A nanobody against a Hymenobacter DUF2750 domain-containing protein

A phenylalanine on a helix was the landmark of this site on the target, a DUF2750 domain-containing protein from Hymenobacter. The site also took in hydrophobic strand residues and several charged side chains.

Target sequence: MEYNPNPIEVDKVSALKPFDRYKYTIKKVADFELIYTLVHEDGTWALAEVEGKTIVSLWPAAVYAQANAADVWADYQTPAISLDELLSTRLESFDENGFLINVFSKLGKTGFIVSSDEFRADLEEELENY

Starting nanobody: QVQLVESGGGLVQAGGSLRLSCAVSGRTDDIYYMGWFRQAPGKEREFVATIYSESSHTLYADSVKGRFTISRDTAKNMVFLQMNSLKIEDTALYYCAVGDDDDLGLFLGSGSGVYWGQGTQVTVSS

Computed backbone of the complex, before any changes:
């Protein structure tokens, strides 16, 4: 069930602009029903701040999340979150905590930053194709 | 060369509404973000709202979420800010801004690649 893109796909996708990586993420998460983040072994989630907003980062495959486990997050693991857990609990929790979602960031650059409500809507719209 | 012209500011009582408009002209084909910032007297300029140029996705500052709505007219290269339930603390000079770099941090932090209008004053009275 876990999606593992080959190196050619990884290179091509990583070179896309943020919104195109976002669309790729929506499709892969809807298809494979997993999304990845960075979490320390003690359970601490990798969070960042951009101009006073707390941001949680998500990726469509473990290889992409692992590429961002650097610097202060170098020792973090790349756990999967099921789509069901994401839609039923995690997005609501992010919204309640005032978090924005950084979808498919790369080292040194943000990805596509989206609200939990819009991320949910986009995922639910994509799921109508399955 | 990107030119930004704001309009719609003015004096309004607390609880009232205003709609700001921004006409964007010049080279617009590399714009990733369009949005609004504000600067109150004695405070740093702060982010208010942004809309992605390629999609309908939006982001808001916590202080305005639920009260302000950003929108755009792609055909006319216009961006709008509908401000409802205005509070005295919303009094500020409101700036339209666009960003030509796909790094949102640069846009939110007023970094390189961000272009500004002259601002329109919004004054909320009790």
């Amino acid at each position: 069930m876990e999606y593992n893109p080959n190196p050619i796909e990884v290179d091509k996708v990583s070179a896309l602009k943020p919104f195109d990586r976002y669309k790729y993420t929506i499709k892969k998460v809807a298809d494979f029903e997993l999304i990845y983040t960075l979490v320390h072994e003690d359970g601490t989630w990798a969070l960042a701040e951009v101009e006073g907003k707390t941001i949680v980062s998500l990726w469509p495959a473990a290889v992409y999340a692992q590429a961002n486990a650097a610097d202060v997050w170098a020792d973090y693991q790349t756990p999967a979150i099921s789509l069901d857990e994401l839609l039923s609990t995690r997005l609501e929790s992010f919204d309640e905590n005032g978090f924005l979602i950084n979808v498919f960031s790369k080292l040194g650059k943000t990805g596509f930053i989206v609200s939990s409500d819009e991320f949910r809507a986009d995922l639910e719209e994509e799921l109508e194709n399955y | 060369q990107v030119q930004l012209v704001e309009s719609g500011g003015g004096l309004v009582q607390a609880g009232g509404s205003l709609r700001l408009s921004c006409a964007v002209s010049g080279r617009t084909d590399d714009i990733y973000y369009m949005g609004w910032f504000r600067q109150a007297p004695g405070k740093e300029r702060e982010f208010v709202a942004t809309i992605y140029s390629e999609s309908s996705h939006t982001l808001y500052a916590d202080s305005v979420k639920g009260r302000f709505t950003i929108s755009r007219d792609t055909a006319k290269n216009m961006v709008f800010l509908q401000m409802n339930s205005l509070k005295i603390e919303d009094t500020a000079l409101y700036y339209c801004a666009v960003g030509d770099d796909d790094d949102l941090g640069l846009f939110l932090g007023s970094g390189s690649g961000v272009y500004w209008g002259q601002g329109t004053q919004v004054t909320v009275s009790s």

Every structure and binding outcome here was computed, and nothing was measured. Numbering runs sequentially along each chain and follows no antibody scheme.

In the starting model, CDR2 residues Tyr52, His57 and Leu59 covered the target strand from Phe112 to Val114, while Glu54 and Ser55 lay against target Phe19. CDR3 reached target Pro18, Val50 and Glu51, and framework Asp62 and Lys65 paired with target Lys53 and Asp95. Each trial made swaps in the parent sequence, meaning the best nanobody up to that point.

1. With Tyr32Asp/Leu59Asp/Leu104Ile, predicted binding came out far weaker than for the parent sequence. The variant could not be placed reliably on the target. Leu59 had sat against target Leu100, Ile113 and Val114, where a carboxylate would probably be costly to bury, but the CDR1 and CDR3 swaps may also have contributed.

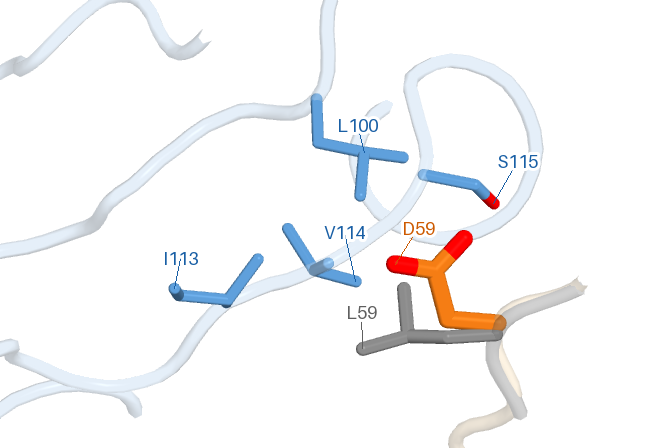
Leu59Asp laid onto the parent's pose near target Leu100, Ile113 and Val114, with the old side chain gray, the new one orange and target residues blue. In every panel, a dashed line is a polar contact in that particular model; only those that persist from model to model count as bonds in the text.

2. Asp102Asn was flagged for a large predicted affinity loss. This CDR3 residue still touched target Pro18, but traded a salt bridge with target Lys109 for a hydrogen bond to the backbone of target Gly111. Since the two side chains are similar in size, the lost charge was the likely cause.

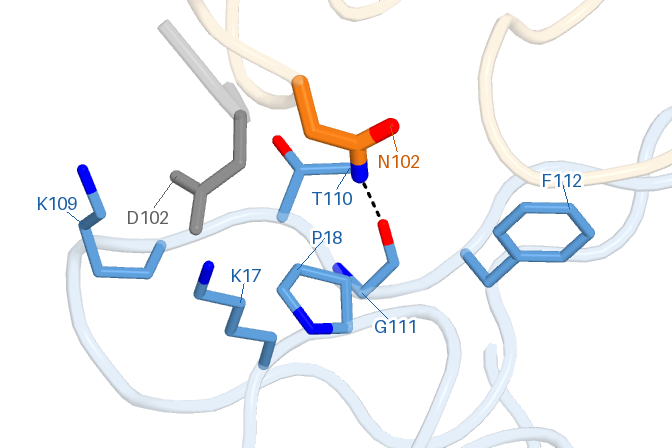
Asp102Asn beside target Pro18, Lys109 and Gly111.

3. Carrying Ser56Gln/Thr58Tyr/Gly109Ala, the binder was heavily impaired in modelled binding relative to the parent sequence. Position 58 kept its backbone hydrogen bond to target Glu118, and Ala109 met target Glu51. Elsewhere, Tyr52 lost its hydrogen bond to the backbone of target Ile113, and Lys65 its bridge to target Asp95. No single swap could be blamed.

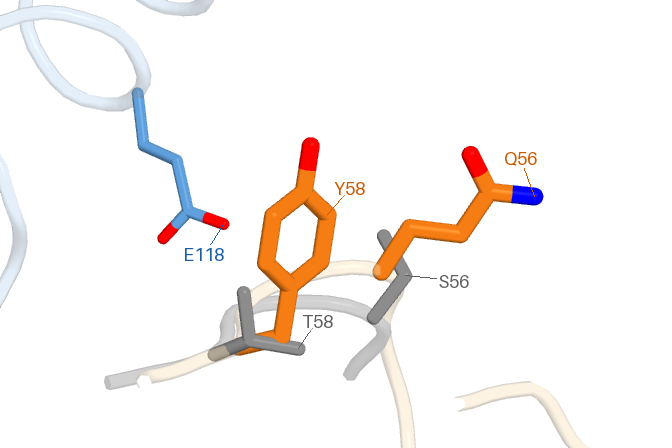
Thr58Tyr and Ser56Gln near target Glu118.

4. With Gly105Val/Leu106Lys/Gly109Arg, computed binding came out stronger than for the parent sequence. Both CDR3 glycines had only grazed the target. Now Val105 rested on target Val50 and Thr110, and Arg109 formed a salt bridge with target Glu51, while Lys106 found no lasting partner. The added hydrophobic contact and charge pairing plausibly helped, though neither was isolated here. All three swaps were carried forward.

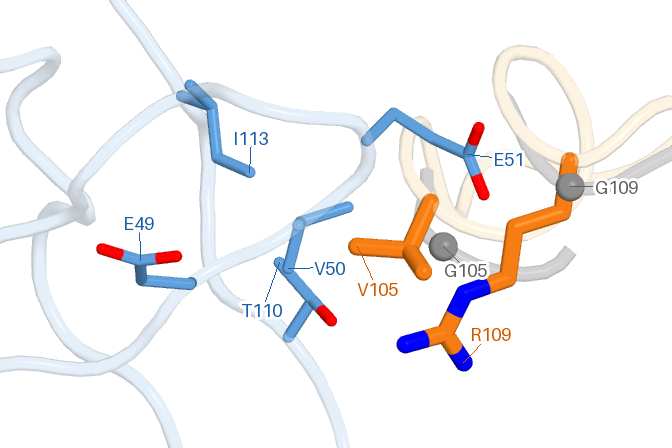
Gly105Val and Gly109Arg with target Val50, Glu51 and Thr110.

5. The prediction flagged Gly99Thr/Val105Ala/Gly111Ser as making little difference to affinity, and the parent sequence stayed. Ala105 only brushed target Val50 and Thr110, and binder positions 99 and 111 remained out of steady contact. Tyr32 gained a contact with target Lys17, while Leu59 and Lys65 lost some of theirs.

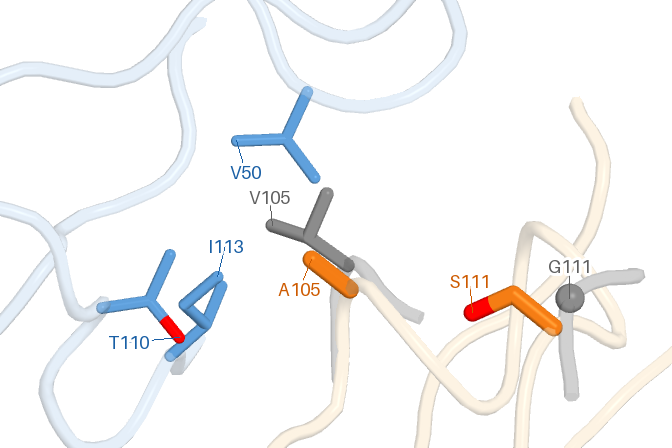
Val105Ala and Gly111Ser with target Val50, Thr110 and Ile113.

6. Carrying Ser56Asp/Thr58Val/Asp102Gly, the binder was expected to bind far less well than the parent sequence. Gly102 gave up the contact with target Pro18, and Asp56 put a negative charge near target Glu118. Either could have hurt. Val58 preserved the backbone hydrogen bond to that glutamate.

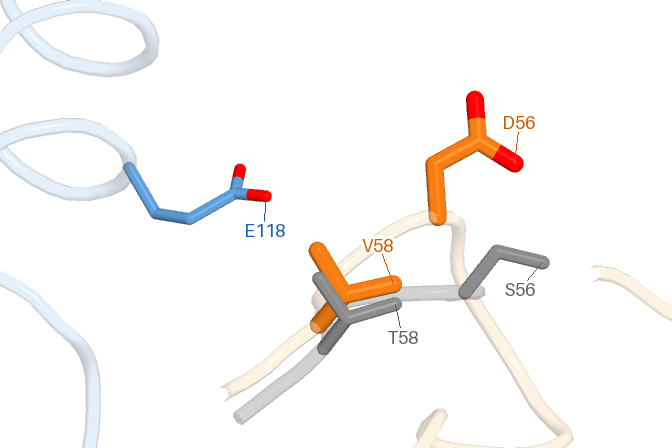
Thr58Val and Ser56Asp near target Glu118.

7. With His57Asn/Leu104Ile/Val105Trp, predicted binding came out about equal to the parent sequence, which was retained. Asn57 hydrogen-bonded to target Glu118 and Asp122 but lacked the histidine's contacts with target Phe19 and Val114. Trp105 spread across target Val50, Glu51, Ile55, Thr110 and Ile113. A gain in CDR3 may have offset a loss in CDR2.

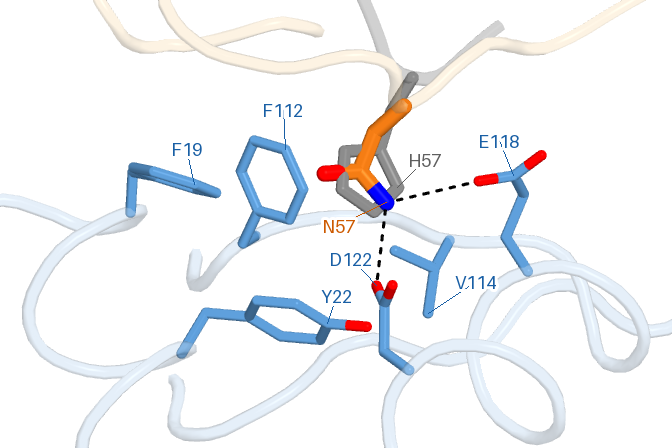
His57Asn among target Phe19, Phe112, Val114, Glu118 and Asp122.

8. Glu54Asp/Thr58His/Arg109Asn drew a flag for a large loss of computed affinity. Asn109 still touched target Glu51 but could not form the salt bridge, and framework Asp62 lost its bridge to target Lys53. A new hydrogen bond from His58 to target Glu118 apparently did not compensate, although the swaps were not tested separately.

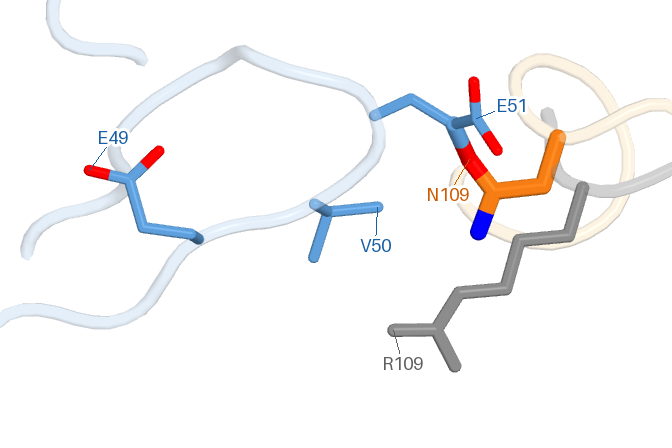
Arg109Asn beside target Glu49, Val50 and Glu51.

9. Carrying His57Tyr, the binder was severely impaired in predicted binding against the parent sequence. Tyrosine kept all the histidine's partners, including the hydrogen bond to target Asp122, and added target Tyr22. However, Leu59 lost touch with target Val114 and Ser115. The larger ring may have disturbed how CDR2 sat on the strand.

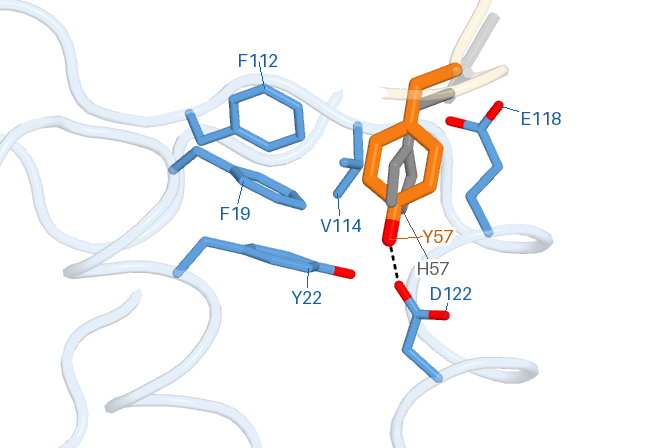
His57Tyr among target Phe19, Tyr22, Phe112 and Asp122.

10. With Glu54Trp, modelled binding was roughly level with the parent sequence, and the swap was not kept. Glutamate had lain against target Phe19, whereas the indole hardly reached it. This suggested that the contact at binder position 54 contributed little.

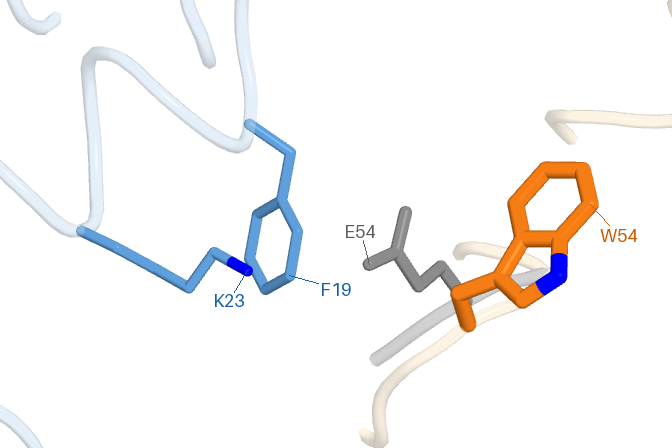
Glu54Trp near target Phe19 and Lys23.

11. The flag on Glu54Met/His57Tyr/Asp102Thr was a large predicted drop in affinity. No dependable pose emerged, so the new contacts were unknown. Tyr57 had already fared badly alone, as had another replacement of Asp102, making both plausible contributors.

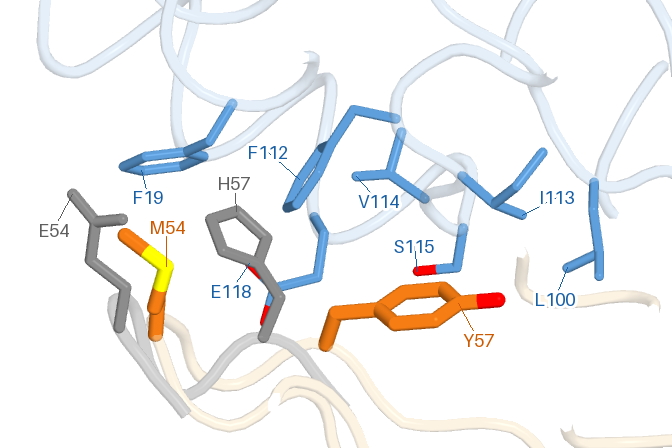
His57Tyr and Glu54Met with target Phe19, Phe112 and Glu118.

12. Carrying Tyr52Trp/Leu59Phe/Asp102Leu, the binder fell far below the parent sequence in computed binding. Its placement was again uncertain. Tyr52 had fitted against target Phe19 and Phe112, and Leu59 against the target strands. Larger side chains might have crowded these spots, but removing Asp102 could also explain the result.

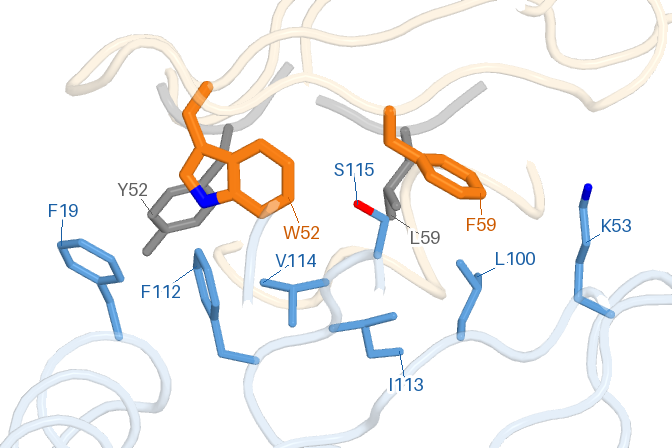
Leu59Phe and Tyr52Trp with target Phe19, Leu100, Phe112 and Ile113.

13. With Val105Ala alone, predicted binding came out weaker than for the parent sequence. Alanine only skimmed target Val50 and no longer met target Thr110, which suggested that valine's bulk was useful. The same swap had shown no net cost in trial 5, where its companions may have compensated.

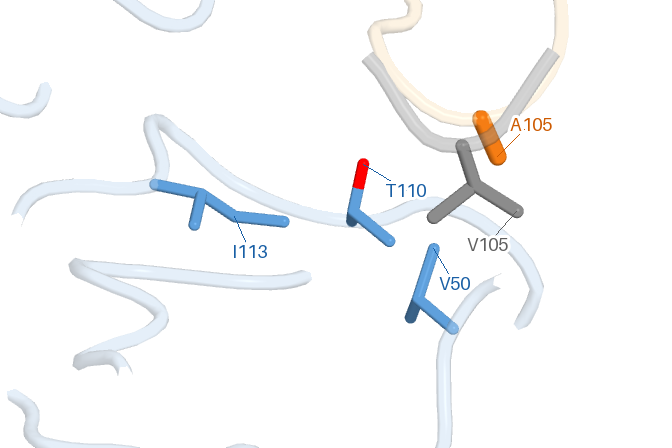
Val105Ala beside target Val50, Thr110 and Ile113.

14. Ser55Thr/His57Arg/Asp102Met was flagged for a steep fall in expected affinity. The model gave no trustworthy pose. Arginine may have fitted poorly where histidine had met target Phe19, Phe112 and Asp122, but its effect could not be separated from changing Ser55 and Asp102.

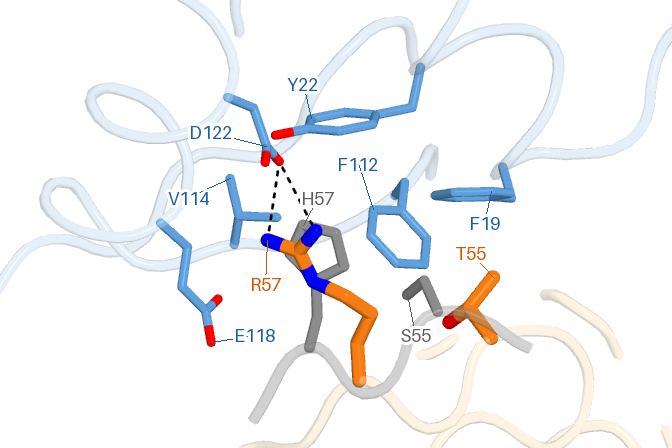
His57Arg and Ser55Thr with target Phe19, Phe112, Glu118 and Asp122.

15. Carrying Asp100Glu, the binder improved on the parent sequence in predicted binding. Neither side chain at this CDR3 position touched the target consistently, so the contacts did not explain the gain. The swap was carried forward.

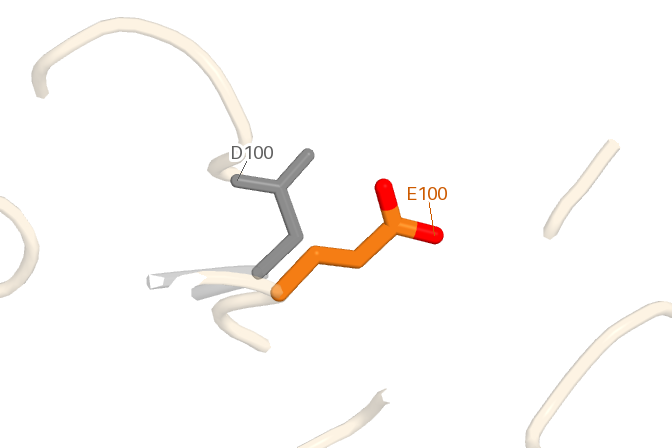
Asp100Glu, with no target residue close enough to draw.

16. With Leu104Val/Ser110Arg/Gly111Glu, modelled binding came out stronger than for the parent sequence. Val104 stayed on target Ile113, Arg110 took over the salt bridge to target Glu51 from Arg109, and Glu111 had no steady partner. Thr58 also gained a hydrogen bond to target Glu118. The rearranged polar contacts may have helped, but no swap was isolated. All three were kept.

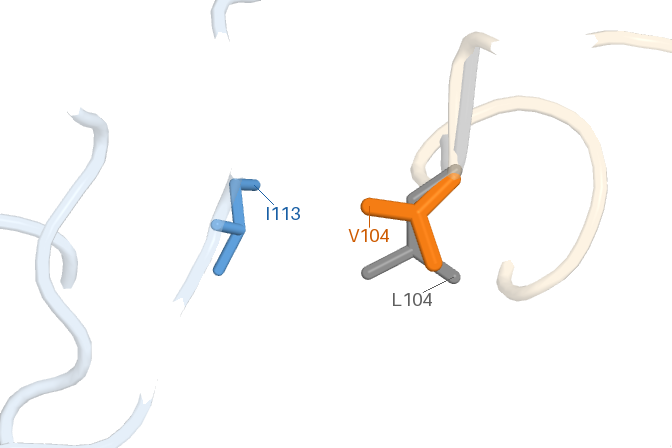
Leu104Val beside target Ile113.

17. Glu54Gln was flagged as leaving predicted affinity about the same, and was not adopted. Glutamine lost the contact with target Phe19 at no evident cost, in line with the tryptophan in trial 10.

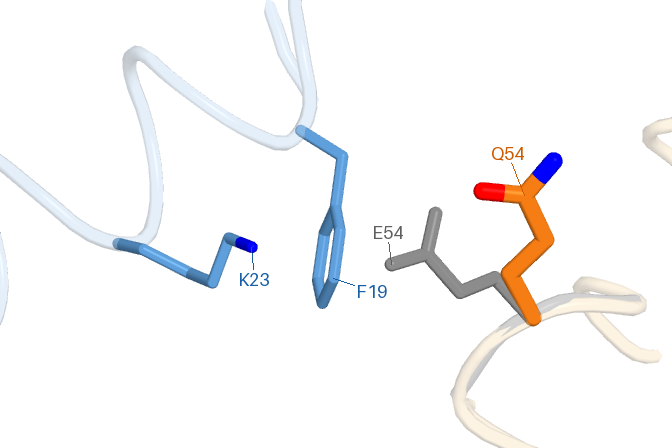
Glu54Gln near target Phe19 and Lys23.

The best design came from trial 16 and carried Asp100Glu/Leu104Val/Gly105Val/Leu106Lys/Gly109Arg/Ser110Arg/Gly111Glu, all in CDR3. Its interface was modelled with confidence, and its predicted binding was far better than that of the starting nanobody.

Final sequence: QVQLVESGGGLVQAGGSLRLSCAVSGRTDDIYYMGWFRQAPGKEREFVATIYSESSHTLYADSVKGRFTISRDTAKNMVFLQMNSLKIEDTALYYCAVGEDDDVVKFLRRESGVYWGQGTQVTVSS

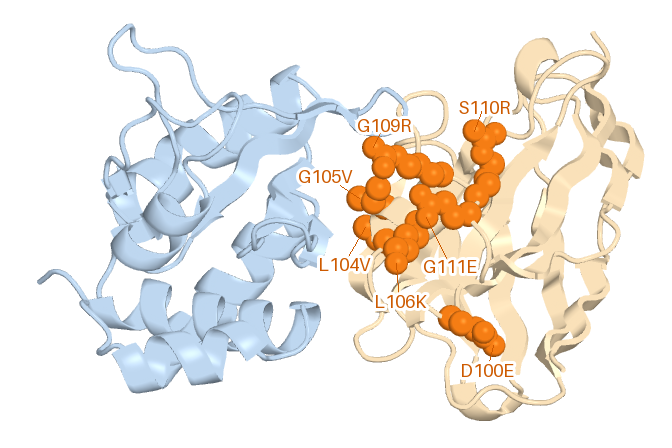
The final complex, with the target pale blue, the binder pale orange and side chains that differ from the start as orange spheres.

Overall, the predictions favored keeping the core of CDR2: aromatic Tyr52 on target Phe19 and Phe112, a compact polar ring at His57 hydrogen-bonding to target Asp122, and aliphatic Leu59 on target Leu100, Ile113 and Val114. The best model also kept Thr58 bonded to target Glu118 and the framework salt bridges to target Lys53 and Asp95. In CDR3, the predictions favored Asp102 beside target Pro18, an aliphatic residue at 104 on target Ile113, a hydrophobic side chain larger than alanine at 105, an arginine within reach of target Glu51, and glutamate at 100. Binder position 54 tolerated both single swaps tried.

The clearest things to avoid in the binder were asparagine at 102, tyrosine at 57 and, less severely, alanine at 105. Every variant lacking Asp102 was predicted to bind far worse, even after its salt bridge had disappeared from the parent's model. Charged or aromatic replacements for Leu59 were also disfavored, though only in combination with other swaps.